The target is a DUF695 domain-containing protein from Bacillaceae.

Target sequence: MPIKRLFQKKDQAALFWQWFKEVQQDYYQLSEENYEPLFNQLEKKLRKVHKDLAFEFSADLINGKREFIISADGVEELFPVVRELVDQAPSLNGFDIIAFRQPSEEGCHISIDGLTLTDEDVYFDYLYDPEAELVDLRFFIKGFDAENMAYDQAVFIMMDTVLGEYDAATKVGSIEMRKLHEKEGLYSISELRKQVIR

Starting minibinder sequence: MWYDKLKRWIRRILREYSGFLDEFEEGGETPSFWQKWRLKRDLRRMKELMEEFGVDSDDDFGEFLRRIIDSLEELLERLEERS

Predicted structure:
Amino acid sequence: MPIKRLFQKKDQAALFWQWFKEVQQDYYQLSEENYEPLFNQLEKKLRKVHKDLAFEFSADLINGKREFIISADGVEELFPVVRELVDQAPSLNGFDIIAFRQPSEEGCHISIDGLTLTDEDVYFDYLYDPEAELVDLRFFIKGFDAENMAYDQAVFIMMDTVLGEYDAATKVGSIEMRKLHEKEGLYSISELRKQVIR
Amino acid sequence: MWYDKLKRWIRRILREYSGFLDEFEEGGETPSFWQKWRLKRDLRRMKELMEEFGVDSDDDFGEFLRRIIDSLEELLERLEERS
């Protein structure tokens, strides 16, 4: 009796890719007139695999391929679902099918609620816990104001962008934010991946 | 749990659209129809989650969310004027 329930997840991933393979050209050639129903349908199909999955497409083709990212929006408990879904993906010439938002080496420029932060405004130090395999981070932010929620959100976005979805969720322990006074002994945000990923 | 879900949605939205809030230019490149679709969906979903969880706009968190929503709605209006 419960066996059908246990196998539904696997069936839904296979059904998703069977469907996508049949309709893939529509998602490769997206047009201004047809994108909304196509994206609504893709969302509906993806929700059958899991209701909290998200997806992203690259706006432009990259080396002739559209990036198709499947994401759990940082919810670590869903990472096995994303990995299993992407691992079952067929090879499609028009698509790069990618699990999780990827790290970026591009500079960050984040504007929230009147606050603007860039890579040059944020520094950090860290403490590695080898038993937990987590890195506790302290961010030092130019002009930091603990009562301004925009700083908190900007730093989290910067961390997610630099580390990527998977590492941000699985490698980082505690996070603390402080006002930047002196840069000595601190790392620039561009070094974050090197220090977190051991 | 629900508070963490809202925070994840806010970060997702802000990561995708924060640059557009300050850099939407006359004569600049228009965000793709894909980006417009995502903005509409994410904005609606955030409002639905706030209503579902009873987020009060009178506390500091609620006021912050309202300002973010207002900024994103303004962005969406400007994007639709170009269509």
């Amino acid at each position: 009796m419960p066996i059908k329930r246990l196998f539904q997840k696997k069936d839904q991933a296979a059904l998703f890719w069977q469907w996508f393979k049949e309709v893939q050209q529509d998602y490769y050639q997206l047009s201004e007139e047809n994108y909304e129903p196509l994206f609504n349908q893709l969302e509906k199909k993806l929700r059958k695999v899991h209701k909290d999955l998200a997806f992203e497409f690259s706006a432009d083709l990259i080396n002739g391929k559209r990036e198709f990212i499947i994401s759990a929006d940082g919810v670590e408990e869903l990472f096995p679902v994303v990995r299993e879904l992407v691992d079952q993906a067929p090879s499609l010439n028009g698509f790069d099918i990618i699990a999780f938002r990827q790290p970026s080496e591009e500079g960050c420029h984040i504007s929230i609620d009147g606050l603007t932060l860039t890579d040059e405004d944020v520094y950090f130090d860290y403490l590695y816990d080898p038993e937990a395999e987590l890195v506790d981070l302290r961010f030092f932010i130019k002009g930091f104001d603990a009562e301004n929620m925009a700083y908190d959100q900007a730093v989290f976005i910067m961390m997610d962008t630099v580390l990527g979805e998977y590492d941000a969720a699985t490698k980082v322990g505690s996070i603390e934010m402080r006002k930047l006074h002196e840069k000595e002994g601190l790392y620039s945000i561009s070094e974050l991946r090197k220090q977190v990923i051991r | 749990m629900w508070y963490d879900k809202l925070k994840r949605w806010i970060r997702r939205i802000l990561r995708e659209y924060s640059g557009f809030l300050d850099e939407f230019e006359e004569g600049g490149e228009t965000p793709s129809f894909w980006q417009k679709w995502r903005l509409k969906r994410d904005l609606r979903r955030m409002k639905e989650l706030m209503e579902e969880f009873g987020v009060d706009s009178d506390d500091d968190f609620g006021e912050f969310l309202r300002r973010i929503i207002d900024s994103l709605e303004e962005l969406l209006e400007r994007l639709e004027e170009r269509s």

All structures and binding outcomes here are computed predictions, not laboratory measurements.

## Two phenylalanines

The starting design is the first reference for comparison. Binder F33 lies against target L30, S31, E32, Y35 and F39, and binder F64 against target I112, D113, M149, A150 and Q153. What does F33→L + F64→I do?

Computed binding stays about level, and the reference is unchanged. L33 keeps its partners except F39, while I64 reaches only M149. Neither ring seems essential.

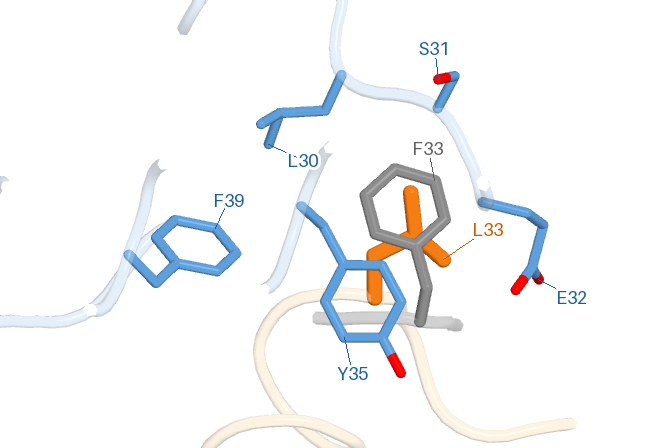
F33→L beside target L30, S31, E32, Y35 and F39, with the old side chain gray, the new one orange and target residues blue. Here and below, any dashes link polar atoms that lie close in one sampled model; the discussion ignores those that don't recur across predictions.

## The edge of the interface

Binder K40 grazes target Y35 and E36, and binder D60 grazes target M149. How does K40→Y + D60→S fare?

Computed binding goes down, and the pair is dropped. The binder can no longer be placed reliably, which such light contacts do not explain.

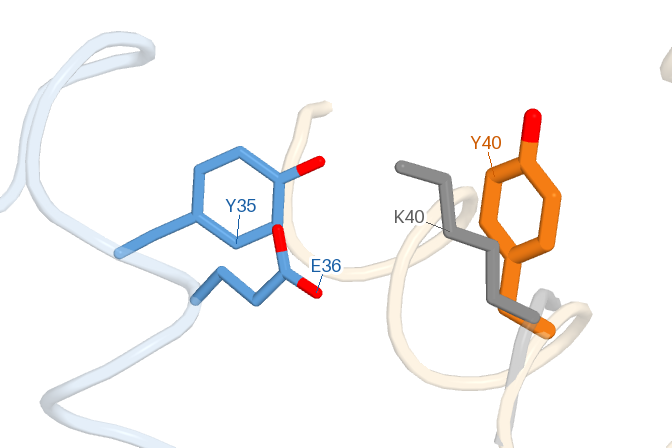
K40→Y near target Y35 and E36.

## Proline in the third helix

Binder F64 rests on the target patch around I112 and M149. What follows from F64→P?

Computed binding goes down sharply, so F64 stays. No dependable binding arrangement emerges. Proline lacks the backbone NH that a helix uses for hydrogen bonding, so it probably distorts this one.

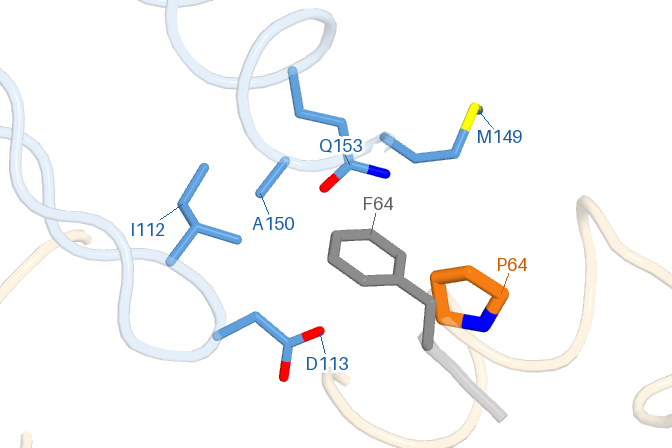
F64→P by target I112, D113, M149, A150 and Q153.

## Positions 33 and 67

Binder F33 covers target L30, Y35 and their neighbors, while binder R67 forms a salt bridge with target D113. What about F33→P + R67→K?

The variant is set aside because computed binding goes down. K67 preserves the bridge, but P33 touches only Y35. Lost coverage at 33 is the likelier cause, though the edits are not tested separately.

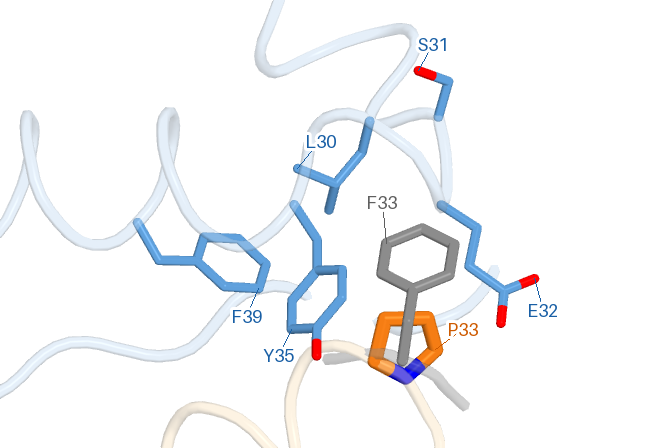
F33→P with target L30, S31, E32, Y35 and F39.

## Along the second helix

Binder W37 contacts target Y35, E36, F39 and F55 and hydrogen-bonds to N40. Binder R45 sits near the like-charged target R47. Where does W37→V + R45→T lead?

Computed binding goes down, and neither edit is kept. The binder's placement becomes uncertain. Valine is probably too small to replace tryptophan, whatever is gained by removing the repulsion.

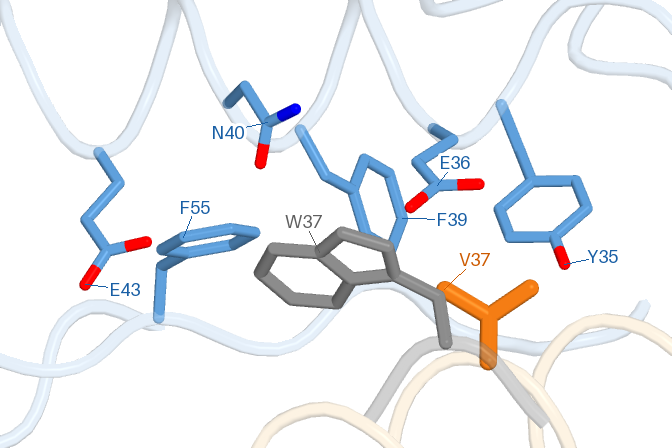
W37→V among target Y35, E36, F39, N40, E43 and F55.

## Beside a target strand

Binder W34 touches target F39, F55, E56 and F57 and hydrogen-bonds to the F57 backbone. What happens with W34→Q?

Computed binding goes up, and this variant becomes the reference. Q34 gives up F55 but retains the other contacts, including the hydrogen bond. A slim, neutral donor may suit this strand edge better than a bulky ring.

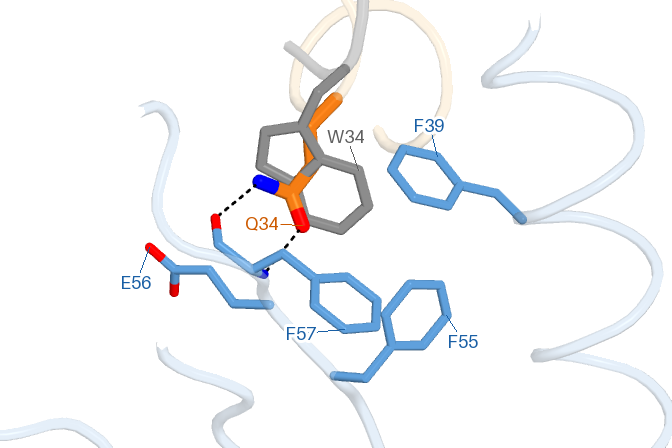
W34→Q beside target F39, F55, E56 and F57.

## A charge at position 34

Binder Q34 now meets target F39, E56 and the F57 backbone. How does Q34→K compare?

Down goes computed binding, and by a wide margin, so Q34 remains. K34 still touches F39 but bonds to the backbone of target S58 and A59 instead, close to target R66. Losing the F57 bond and bringing positive charges together could both contribute.

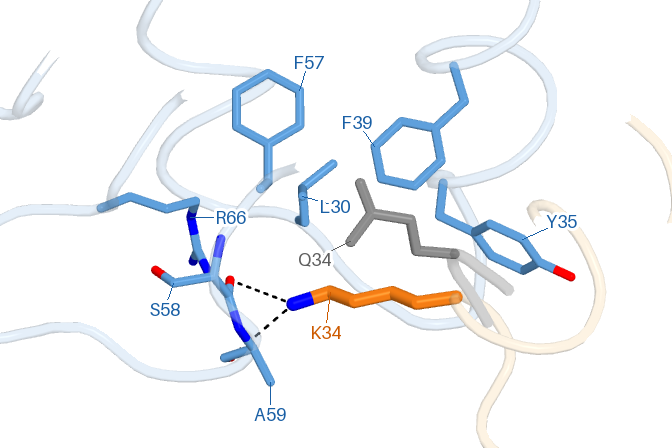
Q34→K with target F39, F57, S58, A59 and R66.

## An amide and a branched side chain

Binder D22 hydrogen-bonds to target S111, and binder W37 spans the target's Y35, F39, N40 and F55 patch. What comes of D22→N + W37→I?

Computed binding goes down, leaving the reference as it was. N22 keeps the S111 bond, whereas I37 contacts only E36, and binder R38 loses its bond to the target F55 backbone. As with valine, a smaller side chain at 37 is the likely problem.

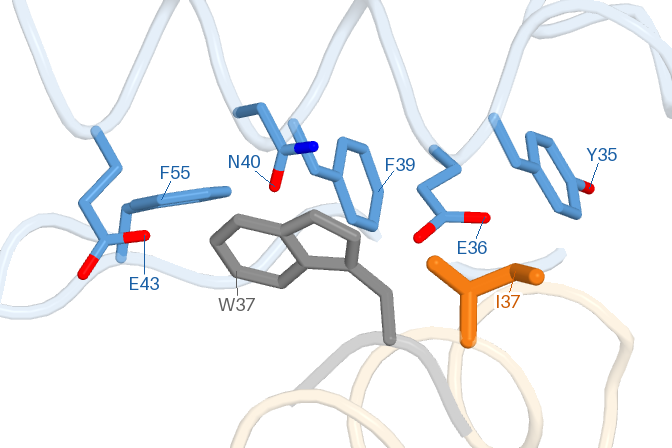
W37→I among target Y35, E36, F39, N40, E43 and F55.

## Early in the first helix

Binder R8 leans on target V75, and binder W9 just brushes target D73. What is the effect of R8→Y + W9→K?

Both edits join the reference, as computed binding goes up. Y8 only skims D73, and K9 skims target D52, D73 and V75. Binder R11 gains a bridge to target D160, and binder L14 reaches target Q153. Lysine may suit the acidic surroundings, but neither edit can be credited alone.

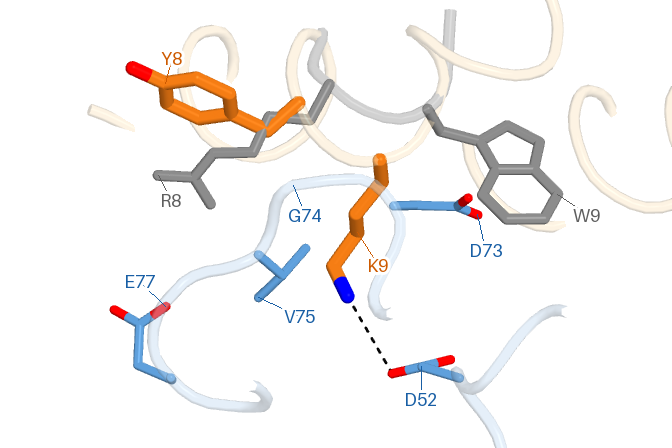
R8→Y + W9→K near target D52, D73, G74, V75 and E77.

## Positions 22 and 64

Binder D22 bonds to target S111, and binder F64 still covers the target's I112 and M149 patch. What does D22→N + F64→A bring?

Computed binding goes down, and the edits are discarded. N22 moves its bond to target H109, while A64 makes no lasting contact. Leaving that patch bare plausibly hurts, although N22 may share the responsibility.

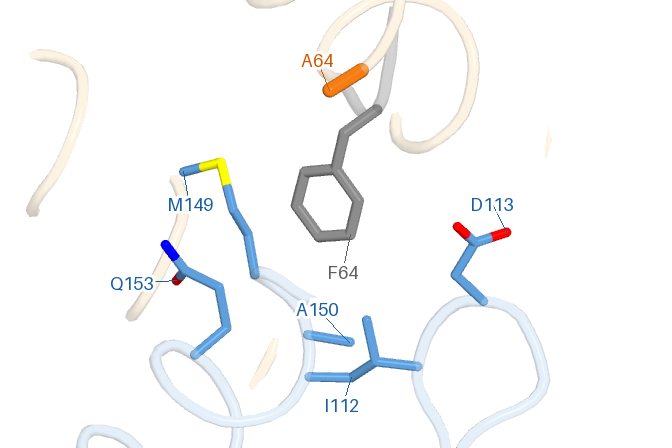
F64→A by target I112, D113, M149, A150 and Q153.

## An arginine and a loop residue

Binder R12 forms a salt bridge with target D73, while D59, in a binder loop, has no regular target partner. How does R12→Y + D59→S turn out?

Computed binding is essentially unchanged, and the reference stands. Y12 lies against target D73 and R101 without the bridge, and S59 stays clear. A new bridge from binder R44 to target E43 may offset the loss.

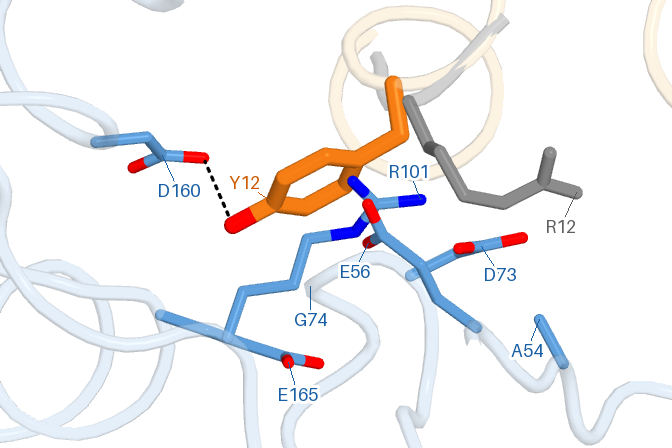
R12→Y with target E56, D73, G74, R101 and D160.

## Two aromatic positions

Binder Y8 lightly touches target D73, and binder F64 sits on target I112, D113, M149, A150 and Q153. What results from Y8→K + F64→Q?

Computed binding goes up substantially, making this the new reference. K8 has no persistent contact. Q64 hydrogen-bonds to target D113 and N148 while still touching M149, and binder R11 trades its bridge to target D160 for a hydrogen bond to Q153. Glutamine's fit to the patch's polar rim is an attractive explanation, but K8 may contribute too.

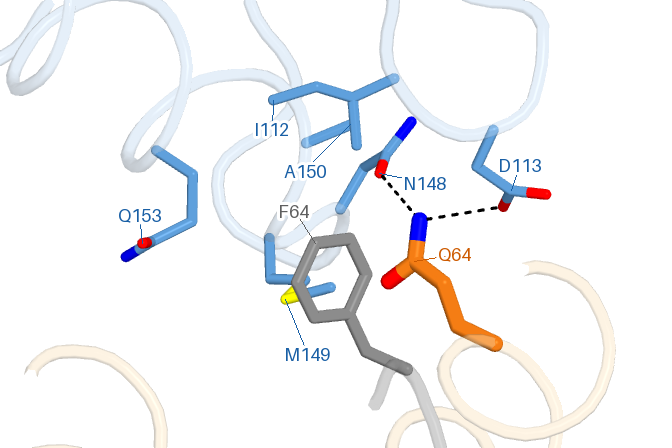
F64→Q with target I112, D113, N148, M149, A150 and Q153.

## Position 12 alone

Binder R12 still pairs with target D73. What does R12→Y do by itself in this reference?

Computed binding goes down steeply, and R12 is retained. Y12 touches target D73, G74, R101, D160 and E165, but the binder loses its links from K7 to target D152 and from R11 to target Q153. Tyrosine was tolerated earlier alongside D59→S, so its cost seems to depend on the rest of the binder, perhaps through how the first helix sits.

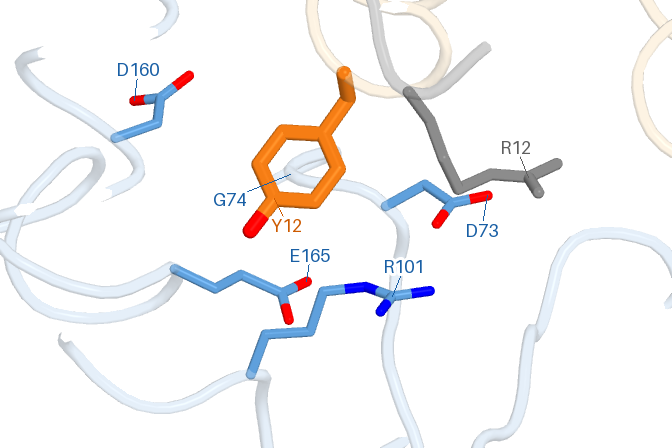
R12→Y with target D73, G74, R101, D160 and E165.

## Position 7

Binder K7 rests against target M149 and forms a salt bridge with target D152. How does K7→M perform?

The edit is rejected, with computed binding going down heavily. M7 touches target Q153 instead, and binder S18 loses its bond to the target S111 backbone. Methionine has similar reach but no charge, suggesting that the bridge helps hold this helix in place.

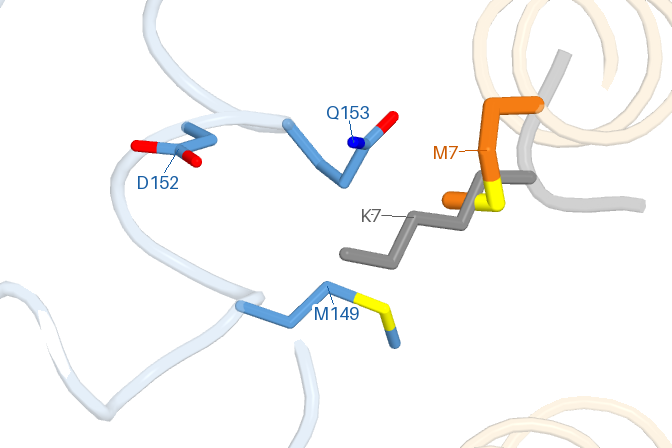
K7→M near target M149, D152 and Q153.

## A charge reversal

Binder E26 makes only glancing contact with target H109. What follows E26→R?

Computed binding goes far down, so E26 stays. R26 also just grazes H109, but the binder shifts, breaking its links from K7 to target D152 and from R11 to target Q153. The local contact does not explain so large an effect.

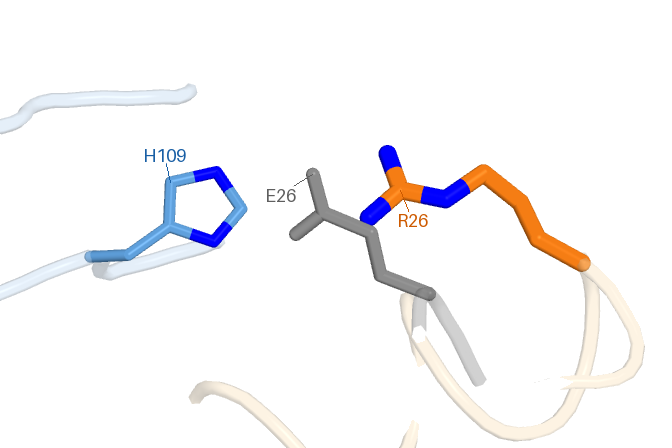
E26→R near target H109, with the old binder laid onto the new pose.

## The middle of the first helix

Binder R11 hydrogen-bonds to target Q153 and lies along F156 and I157. Binder S18 touches target I110 and S111 and bonds to the S111 backbone. What happens with R11→Q + S18→N?

Computed binding goes down markedly, and the reference holds. Q11 retains only F156, and N18 only the backbone bond. The binder moves, and its D22 leaves target H109. Shorter reach at 11, extra bulk at 18, or both may be responsible.

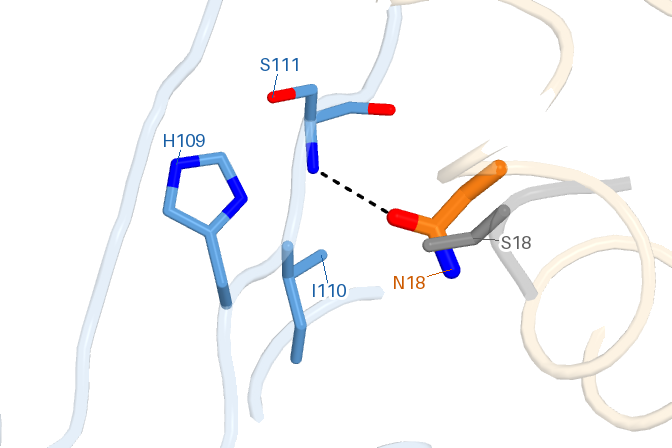
S18→N beside target H109, I110 and S111.

## A leucine isomer

Binder L21 only brushes target S111. What does L21→I change?

Computed binding goes down a long way, and leucine is kept. I21 has no stable target contact, and binder R11 loses its bond to target Q153. The direct contacts explain little, though branching nearer the backbone might disturb how the binder's helices fit together.

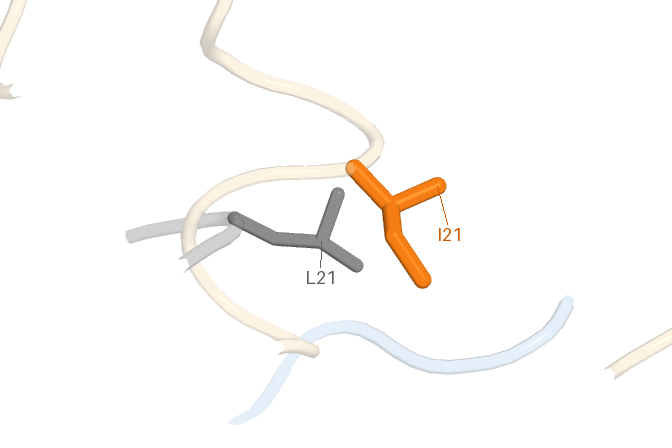
L21→I, with the old binder laid onto the new pose and no target residue close enough to draw.

## Position 68

Binder I68 sits against target D113. What is the result of I68→M?

Computed binding goes down greatly, so this edit is not adopted. M68 loses touch with the target and the binder shifts, again breaking its links to target D152 and Q153. Isoleucine's compact shape may help brace the arrangement.

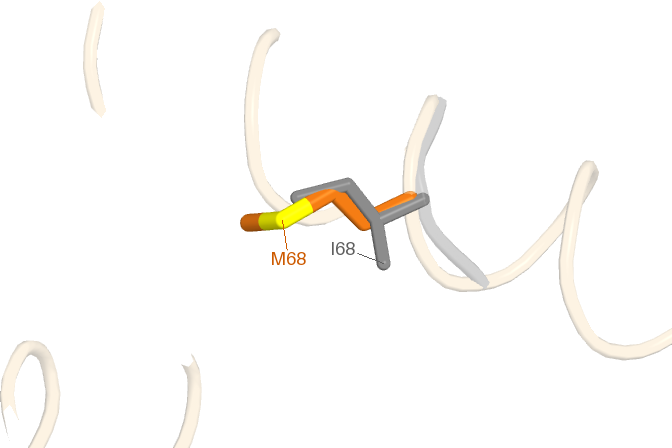
I68→M, with the old binder laid onto the new pose and no target residue close enough to draw.

## What the predictions favor

The best design is the reference established by Y8→K + F64→Q. Relative to the start, it carries R8→K + W9→K + W34→Q + F64→Q. Its computed binding is far higher, and its interface is predicted with confidence.

Final sequence: MWYDKLKKKIRRILREYSGFLDEFEEGGETPSFQQKWRLKRDLRRMKELMEEFGVDSDDDFGEQLRRIIDSLEELLERLEERS

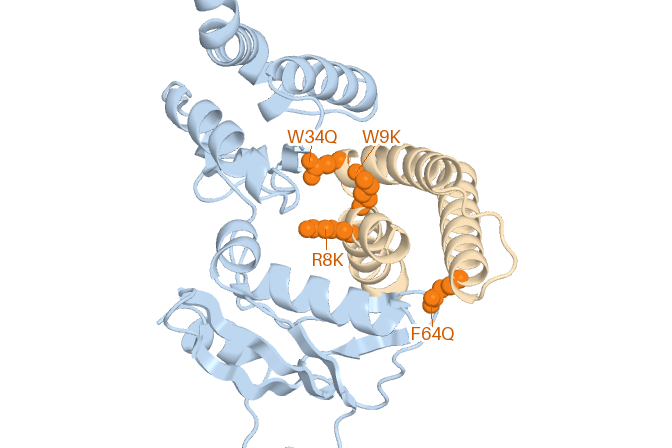
The final complex, with the target pale blue, the binder pale orange and side chains that differ from the start as orange spheres.

On the binder's first helix, the predictions favor long, positive side chains: K7 for target D152, R11 for Q153, F156 and I157, and R12 for D73. Hydrophobic binder L14 covers target I112, small S18 bonds to the target S111 backbone, and D22 bonds to target H109.

On the second helix, they favor a large aromatic at 37 against target Y35, F39 and F55, and a hydrophobic residue at 33, where leucine appears tolerable. Position 34 does best with a neutral donor to the target F57 backbone. On the third helix, the favored design has glutamine at 64, reaching target D113 and N148 beside M149, with binder R67 also pairing with D113.

The predictions argue against proline at 64, lysine at 34 and losing the charge at 7. From combined edits, they also caution against proline at 33, smaller side chains at 37 and alanine at 64. Binder L21, E26 and I68 are best left alone, since the substitution tried at each sharply lowers computed binding despite their modest contact with the target.